The target is an ORF6C domain-containing protein from Priestia megaterium, or possibly one domain of it: MASMKLSIEAAEEIPVIKKEVTDLKRVFSEELTLNHGQQQSLHHEIKKRVESLIEDYQESGFTKQRMYSEIHKNLRRAFSAPKYIFVKRRDYQDAIAWVKAWRPLL

The starting binder is a 118-residue nanobody: QVQLQESGGGLVQAGGSLRLSCAGSGRTSDIKAMAWFRQAPGKEREFVSSITVFRGITVYRDSVKGRFTIARDNAANAVYLQMNSLKPEDTAVYYCAALDDGYDFDYWGQGTQVTVSS

Predicted complex (target, then binder):
């Protein structure tokens, strides 16, 4: 009797445990920020994008310093992150594409 | 190689609405972002809105925020621009553009005319 009751209780808990694991995986992935390699890649792309635009915007009064300030400000707003390193990992591919498409809005 | 075709342009009275569509064909799996640009006669082409393809991060020109909405249909490889509360200054040829792995938008449609009468 006790052995059969324990087997029934174990079988009933498997779906609950599976759901809890699935929920934890979802929450974990939603809270993760960029890993170190992703941070380095995003930083590199920001630098490359700003430096590729310097000549195009010299006559508009945009200094290199101002362009870095603007892209970081725009990125923080677009990705709701206090700094680029706190971009969510799930947004990494979009953040890379966003940087490659970025230009100062005059 | 990506081909983009816009549709949905036309003549509308101020305060009205239009919905532009852009269909992509060809090697669309490499596209990472899509955008709308516009060009009025005698002016430079200007950015209107963009959307990234994975999680849909949107950007809007300030003058269209709250009036225009960009959306993407992943299944159809299409992007849309819902334009509400249209003003005469929105009159332009509207272009769809796409970004792959390179820098800046490399693929462009032929454009669709939007005319907003007062």
């Amino acid at each position: 009797m006790a052995s059969m009751k324990l087997s029934i209780e174990a079988a009933e808990e498997i779906p609950v445990i599976k759901k809890e694991v699935t929920d934890l995986k979802r929450v974990f992935s939603e809270e993760l920020t960029l890993n170190h390699g992703q941070q380095q890649s995003l930083h590199h792309e920001i630098k490359k994008r700003v430096e590729s635009l310097i000549e195009d915007y010299q006559e508009s009064g945009f200094t290199k310093q101002r362009m870095y300030s603007e892209i970081h400000k725009n990125l923080r707003r677009a990705f709701s992150a206090p700094k680029y390193i706190f971009v969510k990992r799930r947004d990494y591919q979009d953040a890379i594409a966003w940087v490659k498409a970025w230009r100062p809005l005059l | 190689q990506v081909q983009l075709q816009e549709s949905g342009g036309g003549l509308v009275q101020a305060g009205g609405s239009l919905r532009l569509s852009c269909a992509g064909s060809g090697r669309t799996s490499d596209i990472k972002a899509m955008a709308w640009f516009r060009q009025a006669p005698g002016k430079e082409r200007e950015f209107v809105s963009s959307i990234t393809v994975f999680r849909g991060i949107t950007v809007y020109r300030d003058s269209v925020k709250g009036r225009f909405t960009i959306a993407r249909d992943n299944a159809a490889n299409a992007v849309y621009l819902q334009m509400n509360s249209l003003k005469p200054e929105d009159t332009a040829v509207y272009y769809c553009a796409a970004l792959d792995d390179g820098y800046d938008f490399d693929y462009w449609g032929q454009g669709t005319q939007v005319t907003v009468s007062s």

The site is mostly helical. On the target, Ala78, Phe79, Ala97, Trp98 and Ala101 offer nonpolar surface, along with Leu105 in a loop. Around them lie the acidic Glu45, Asp91 and Asp94 and the basic Lys48, Arg49, Arg77, Arg90, Lys100 and Arg103. The nanobody's CDR2 starts out against the region around Asp94, and its CDR3 against the region around Lys100. Numbering runs sequentially along each chain, not by an antibody scheme.

Every structure and binding effect here is computed, not measured, and could be mistaken. Each design is made from the best so far, the incumbent, and compared with it.

Would dropping I57M from the panel mean missing a better binder? No, predicted binding declines sharply. The binder's Ile57, in CDR2, rests against the target's Phe79 and Asp94, and with methionine there the model finds no convincing complex. Both side chains are nonpolar, so the spot may prefer isoleucine's compact, branched shape to a longer, floppier chain.

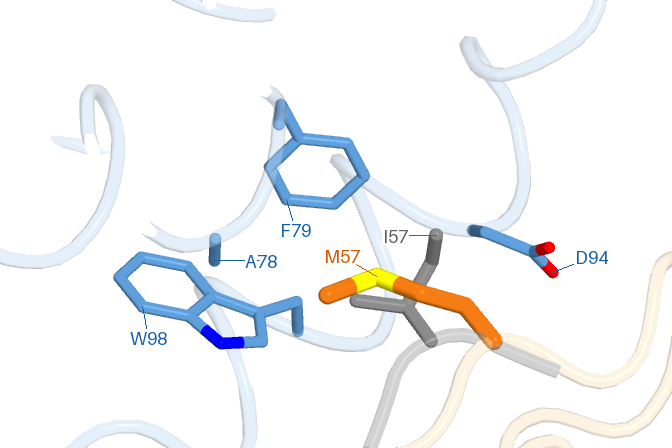
I57M beside the target's Ala78, Phe79, Asp94 and Trp98, with the old side chain in gray, the new one in orange and target residues in blue. These views use one predicted model apiece and draw its polar contacts as dashes; the description keeps to bonds found in a majority of the models.

Do K32R, F54L and Y103G together help or harm binding? They harm it badly in the prediction, leaving no reliable pose. In the incumbent, Lys32 in CDR1 grazes the target's Ala97, and Phe54 in CDR2 hydrogen-bonds through its backbone to the target's Asp94. Tyr103 in CDR3 hydrogen-bonds to the target's Glu45 and lies against Lys48 and Lys100. With three changes at once, the culprit is unclear.

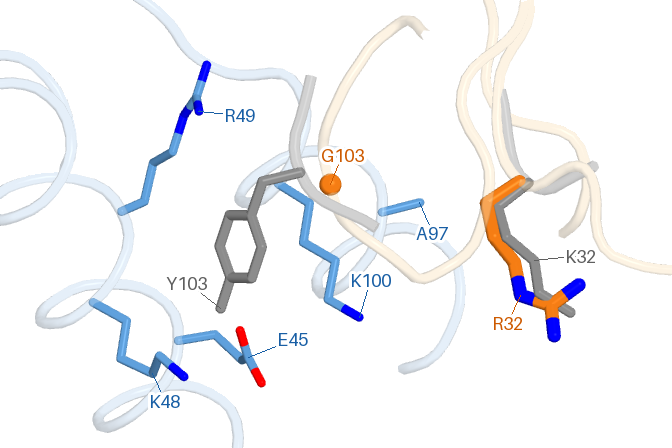
Y103G and K32R laid onto the earlier pose, near the target's Glu45, Lys48, Ala97 and Lys100.

In what direction, if any, would Y103P with D106K move binding? Upward, by the prediction, and this design becomes the incumbent. Pro103 gives up the tyrosine's hydrogen bond and packing, only brushing the target's Arg49 and Lys100. The binder's position 106, also in CDR3, makes no lasting contact as either aspartate or lysine. The contacts don't explain the gain, though proline might stiffen the loop helpfully.

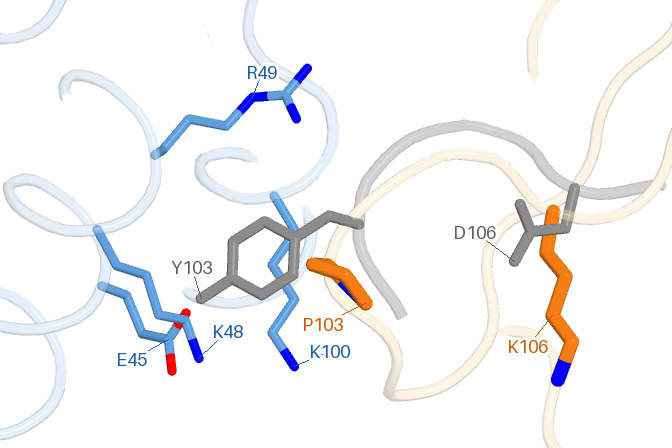
Y103P and D106K, with the target's Glu45, Lys48, Arg49 and Lys100.

Is a design with V53W, I57K and G102N better, worse or equivalent? It is predicted to be far worse, with no credible placement on the target. The binder's Val53 in CDR2 and Gly102 in CDR3 only skim the target's Asp94 and Lys100, respectively. Tryptophan adds considerable bulk, and Lys57 brings a charge where isoleucine meets the target's Phe79. Either could be the trouble, as could losing the flexible glycine.

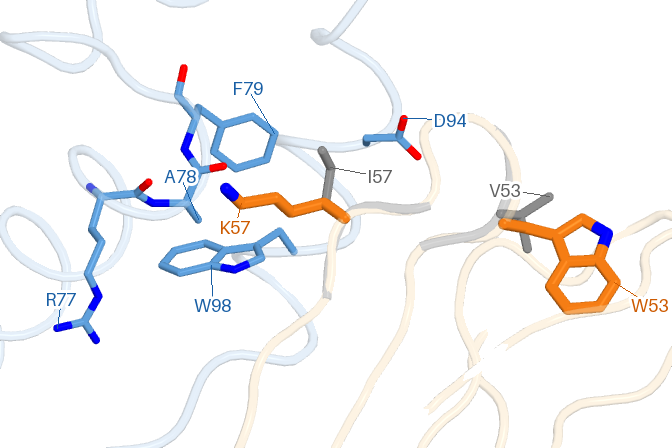
I57K and V53W laid onto the earlier pose, near the target's Phe79, Asp94 and Trp98.

Would skipping T52V with F54M cost us a better binder? No, computed binding falls steeply and no dependable pose remains. The binder's Thr52, in CDR2, hydrogen-bonds to the target's Asp94 and packs against it and Trp98. Valine has nearly the same shape but no hydroxyl, a plausible cause. Methionine, however, also replaces the Phe54 ring that leans on the target's Gln93 and Asp94, so the effects can't be separated.

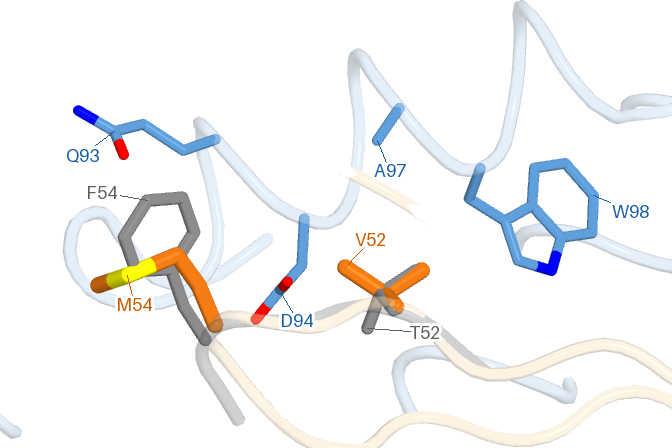
T52V and F54M laid onto the earlier pose, beside the target's Gln93, Asp94 and Trp98.

Plainly, does combining A33V, F54G and P103D help or harm? It helps predicted binding, and all three mutations carry forward. In CDR1, Val33 packs on the target's Ala97 and Ala101, where alanine hardly reached Ala97. Gly54 loses the ring's packing but keeps the backbone hydrogen bond to the target's Asp94. The binder's Asp103 forms a salt bridge with the target's Lys48, despite the like charge of Glu45 nearby.

CDR2 also adjusts: Arg55 gains packing on the target's Asp94, Ile57 loses it, and Thr52 eases off the target's Trp98. The fuller nonpolar contact and the new charge pair both look useful, but neither is tested alone.

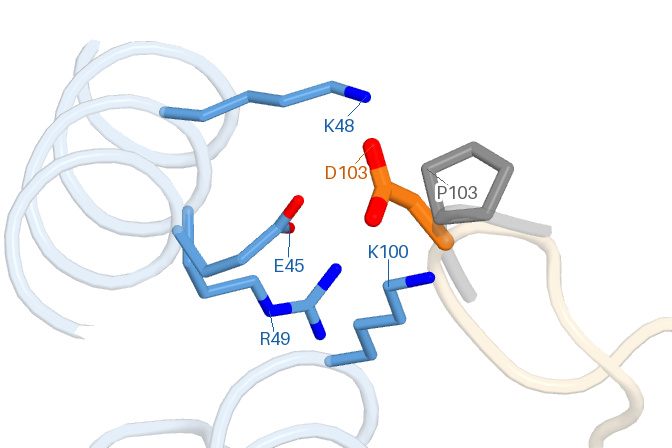
P103D among the target's Glu45, Lys48, Arg49 and Lys100.

Which way would D103K with D104Q move binding? Steeply downward in the model, which no longer settles on a complex. These neighboring CDR3 aspartates face basic target residues, Asp103 pairing with Lys48, and Asp104 with Arg49 and Arg103. Making one positive and the other neutral probably spoils that charge match.

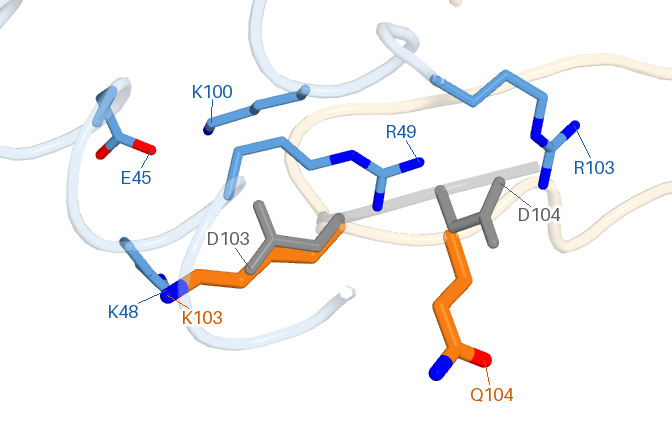
D103K and D104Q laid onto the earlier pose, facing the target's Lys48, Arg49 and Arg103.

How does D104N rate: better, worse or equivalent? Worse, as predicted. The binder's Asn104 holds a hydrogen bond to the target's Arg49, but both salt bridges go, along with the packing on Arg49 and a backbone-to-backbone hydrogen bond with the target's Lys100. Asparagine is nearly aspartate's size, so this lone mutation suggests that the negative charge itself matters.

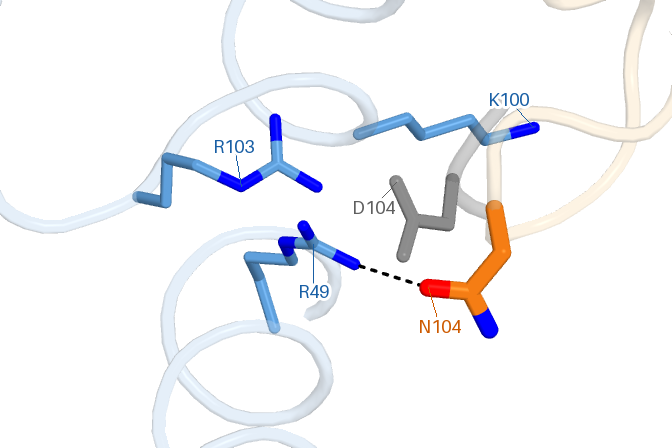
D104N with the target's Arg49, Lys100 and Arg103.

I'm tempted to drop V59E. Would that mean missing a better binder? Yes, it is predicted to bind better, and it becomes the incumbent. Val59, in CDR2, packs on the target's Trp98 and Leu105. Glutamate gives up Leu105 but stays against Trp98, adding a hydrogen bond to it and a salt bridge with the target's Arg77. This seemingly greasy spot has polar partners on offer, which a carboxylate can use and valine cannot.

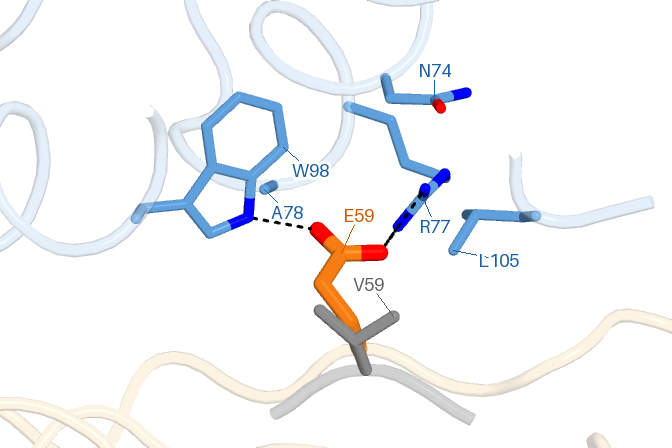
V59E beside the target's Arg77, Trp98 and Leu105.

Does K32G with D104R help or harm? It harms predicted binding. The binder's position 32 just grazes the target's Ala97 either way, but Arg104 loses all the aspartate's steady contacts. Placing a positive charge near the target's Arg49 and Arg103 is the likelier problem. The framework's Phe47 picks up packing on the target's Arg103, apparently too little to compensate.

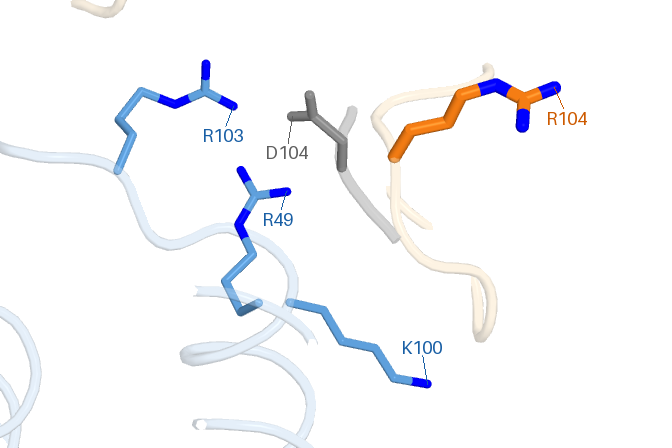
D104R near the target's Arg49, Lys100 and Arg103.

Where would T52Q with I57V take binding? Far downward, in a prediction that yields no trustworthy pose. The binder's Gln52 is polar but longer than threonine, and may miss the hydrogen bond to the target's Asp94. Val57 is a carbon short of the isoleucine, which in this incumbent touches the target's Ala78, Phe79 and Asp94. Either change could upset a close fit.

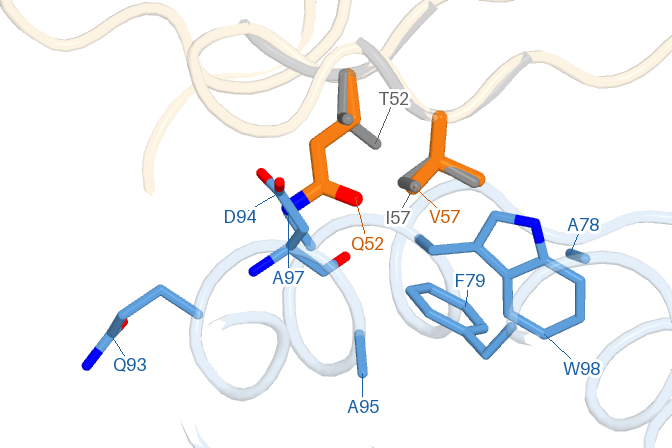
I57V and T52Q laid onto the earlier pose, near the target's Ala78, Phe79, Asp94 and Trp98.

Do G54I, R55F and L99S make a better, worse or equivalent binder? A much worse one by the prediction, with no clear binding mode. The binder's Arg55 forms a salt bridge with the target's Asp91, which phenylalanine cannot do, and Ile54 adds branched bulk next door. In CDR3, serine shortens the Leu99 side chain that packs on the target's Lys100 and Ala101. Both loops change, so neither takes the blame alone.

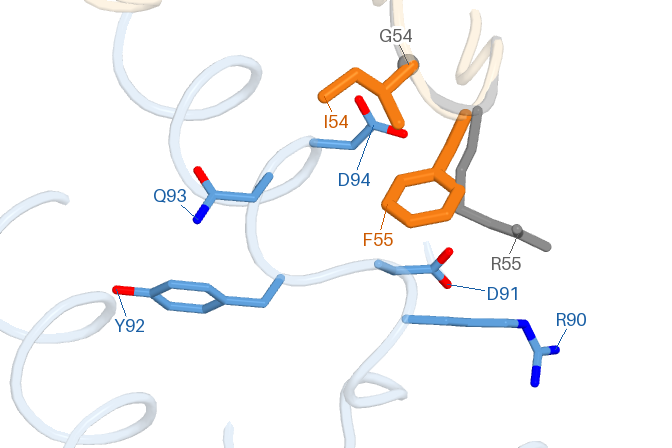
R55F and G54I laid onto the earlier pose, beside the target's Arg90, Asp91 and Asp94.

Would leaving out L99E mean passing over a better binder? No, modelled binding drops sharply and the pose becomes uncertain. A glutamate near the target's Lys100 might sound attractive, but much of a lysine is hydrocarbon, and Ala101 beside it is nonpolar too. The binder's leucine suits that surface, whereas a carboxylate probably pays too much to shed its water there.

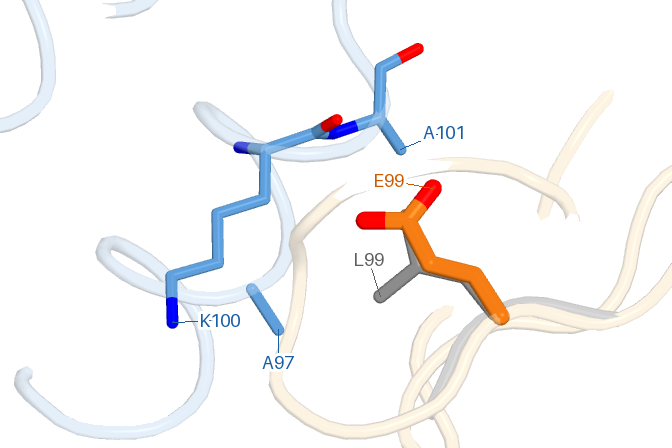
L99E laid onto the earlier pose, by the target's Ala97, Lys100 and Ala101.

Do K32L, V33E and D103S help or harm as a set? They do heavy harm to predicted binding, and no firm pose emerges. The binder's Glu33 brings a charge where valine meets the target's Ala97 and Ala101, while Ser103 cannot form the salt bridge with the target's Lys48. Leu32 replaces a lysine with little contact. The first two are more natural suspects, though none is isolated.

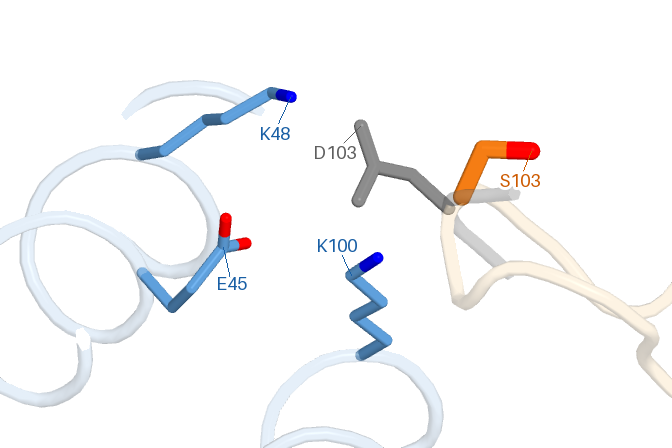
D103S laid onto the earlier pose, near the target's Glu45, Lys48 and Lys100.

In what direction would R55K, G56W and D103G push binding? Strongly downward, according to the model. The binder's Lys55 keeps the salt bridge to the target's Asp91 but loses packing on Arg90 and Asp94, plus the backbone hydrogen bond to Asp94. Trp56 finds no steady partner, where glycine skimmed that same aspartate, and Gly103 gives up the bridge to the target's Lys48.

The binder's Thr52, Ile57 and Asp104 also shed some packing, although its Phe47 gains contact with the target's Arg103. Preserving the charge at position 55 isn't enough to rescue this combination.

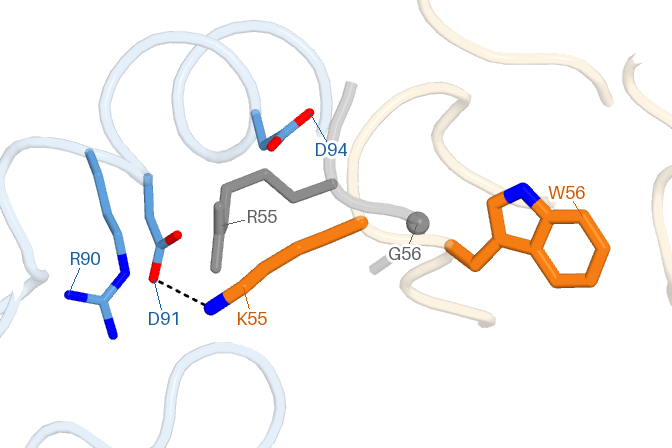
R55K and G56W with the target's Arg90, Asp91 and Asp94.

What about G56P, L99G and G102R: better, worse or equivalent? Far worse in the computation, with no well-defined complex. Gly99 removes the binder side chain that lies on the target's Lys100 and Ala101. Pro56 restricts the CDR2 backbone near the target's Asp94, and Arg102 adds a positive charge near the target's Lys100. Any of these could contribute.

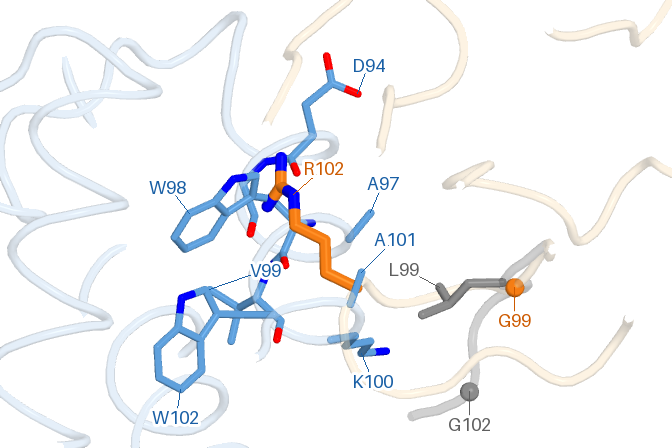
L99G and G102R laid onto the earlier pose, near the target's Ala97, Lys100 and Ala101.

If T52N came off the panel, would a better binder go with it? No, expected binding falls a long way, and the model cannot place the nanobody reliably. Asparagine can donate hydrogen bonds, but its shape differs from threonine's. Taken with the valine and glutamine designs, this suggests that the binder's position 52 needs both a compact fit and a well-placed hydroxyl against the target's Asp94.

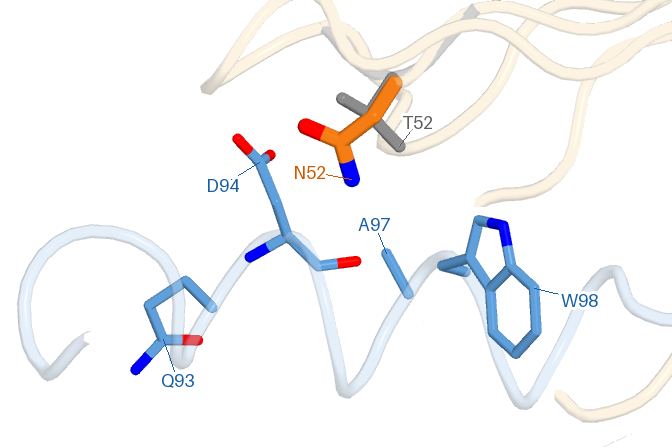
T52N laid onto the earlier pose, beside the target's Gln93, Asp94 and Trp98.

Does E59D help or harm? Neither, really: predicted binding is about the same, and the incumbent keeps Glu59. The shorter Asp59 loses the salt bridge to the target's Arg77, but retains the hydrogen bond and packing with Trp98 and adds contact with Leu105. The bridge therefore seems replaceable, and the hydrogen bond shared by both acids may better explain their edge over valine.

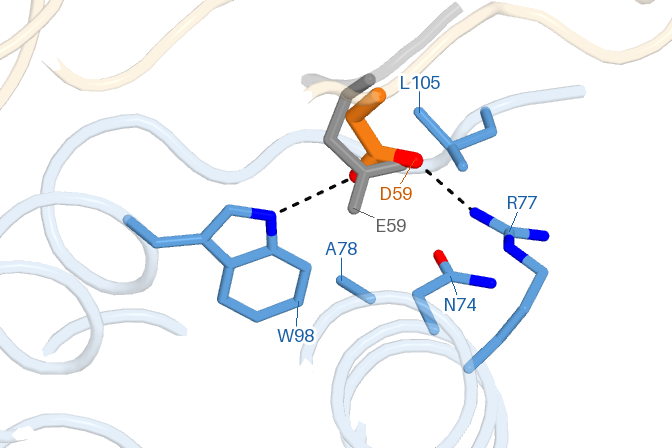
E59D with the target's Arg77, Trp98 and Leu105.

Which way, if any, would G102D with D104L move binding? Far downward in the prediction, and the pose shifts. Neither new CDR3 residue makes a steady contact. The effects reach CDR2, where Glu59 loses its bonds to the target's Arg77 and Trp98, and Ile57 leaves the target's Ala78. An acid two positions away apparently cannot stand in for the binder's Asp104, though losing Gly102 may hurt as well.

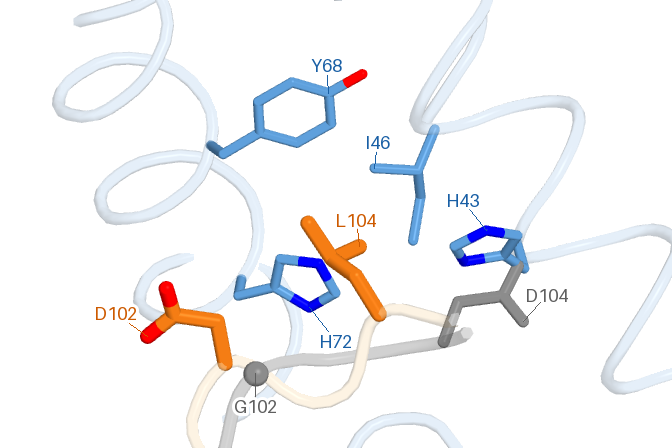
D104L and G102D, with the old binder laid onto the new pose, and the target's His43, Ile46, Tyr68 and His72.

The best design overall carries A33V, F54G, V59E, Y103D and D106K relative to the start. It is predicted to bind far better than the starting nanobody, with a confidently modelled interface: QVQLQESGGGLVQAGGSLRLSCAGSGRTSDIKVMAWFRQAPGKEREFVSSITVGRGITEYRDSVKGRFTIARDNAANAVYLQMNSLKPEDTAVYYCAALDDGDDFKYWGQGTQVTVSS

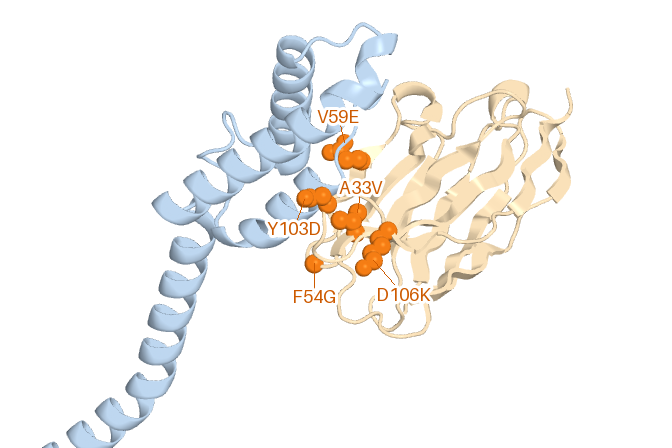
The whole final complex, with the target in pale blue, the binder in pale orange and side chains that differ from the start as orange spheres.

For this target, the predictions favor a closely fitted CDR2. The binder's Thr52 and the backbones of Gly54 and Arg55 hydrogen-bond to the target's Asp94, while Arg55 also pairs with Asp91. Branched, nonpolar Ile57 covers the target's Ala78 and Phe79, and either acid at binder position 59 can hydrogen-bond to the target's Trp98.

Over the target's Ala97, Lys100 and Ala101, they favor nonpolar side chains, supplied by the binder's Val33, Leu99 and Phe105. Facing the target's Arg49 and Arg103, they favor aspartate at binder position 104. The neighboring Asp103 pairs with the target's Lys48, though its benefit, like that of Val33, Gly54 and Lys106, is never isolated.

The changes the predictions most clearly discourage are removing the binder's negative charge at 104, putting an acid at 99, and swapping Thr52 or Ile57, even for residues that look like conservative substitutes.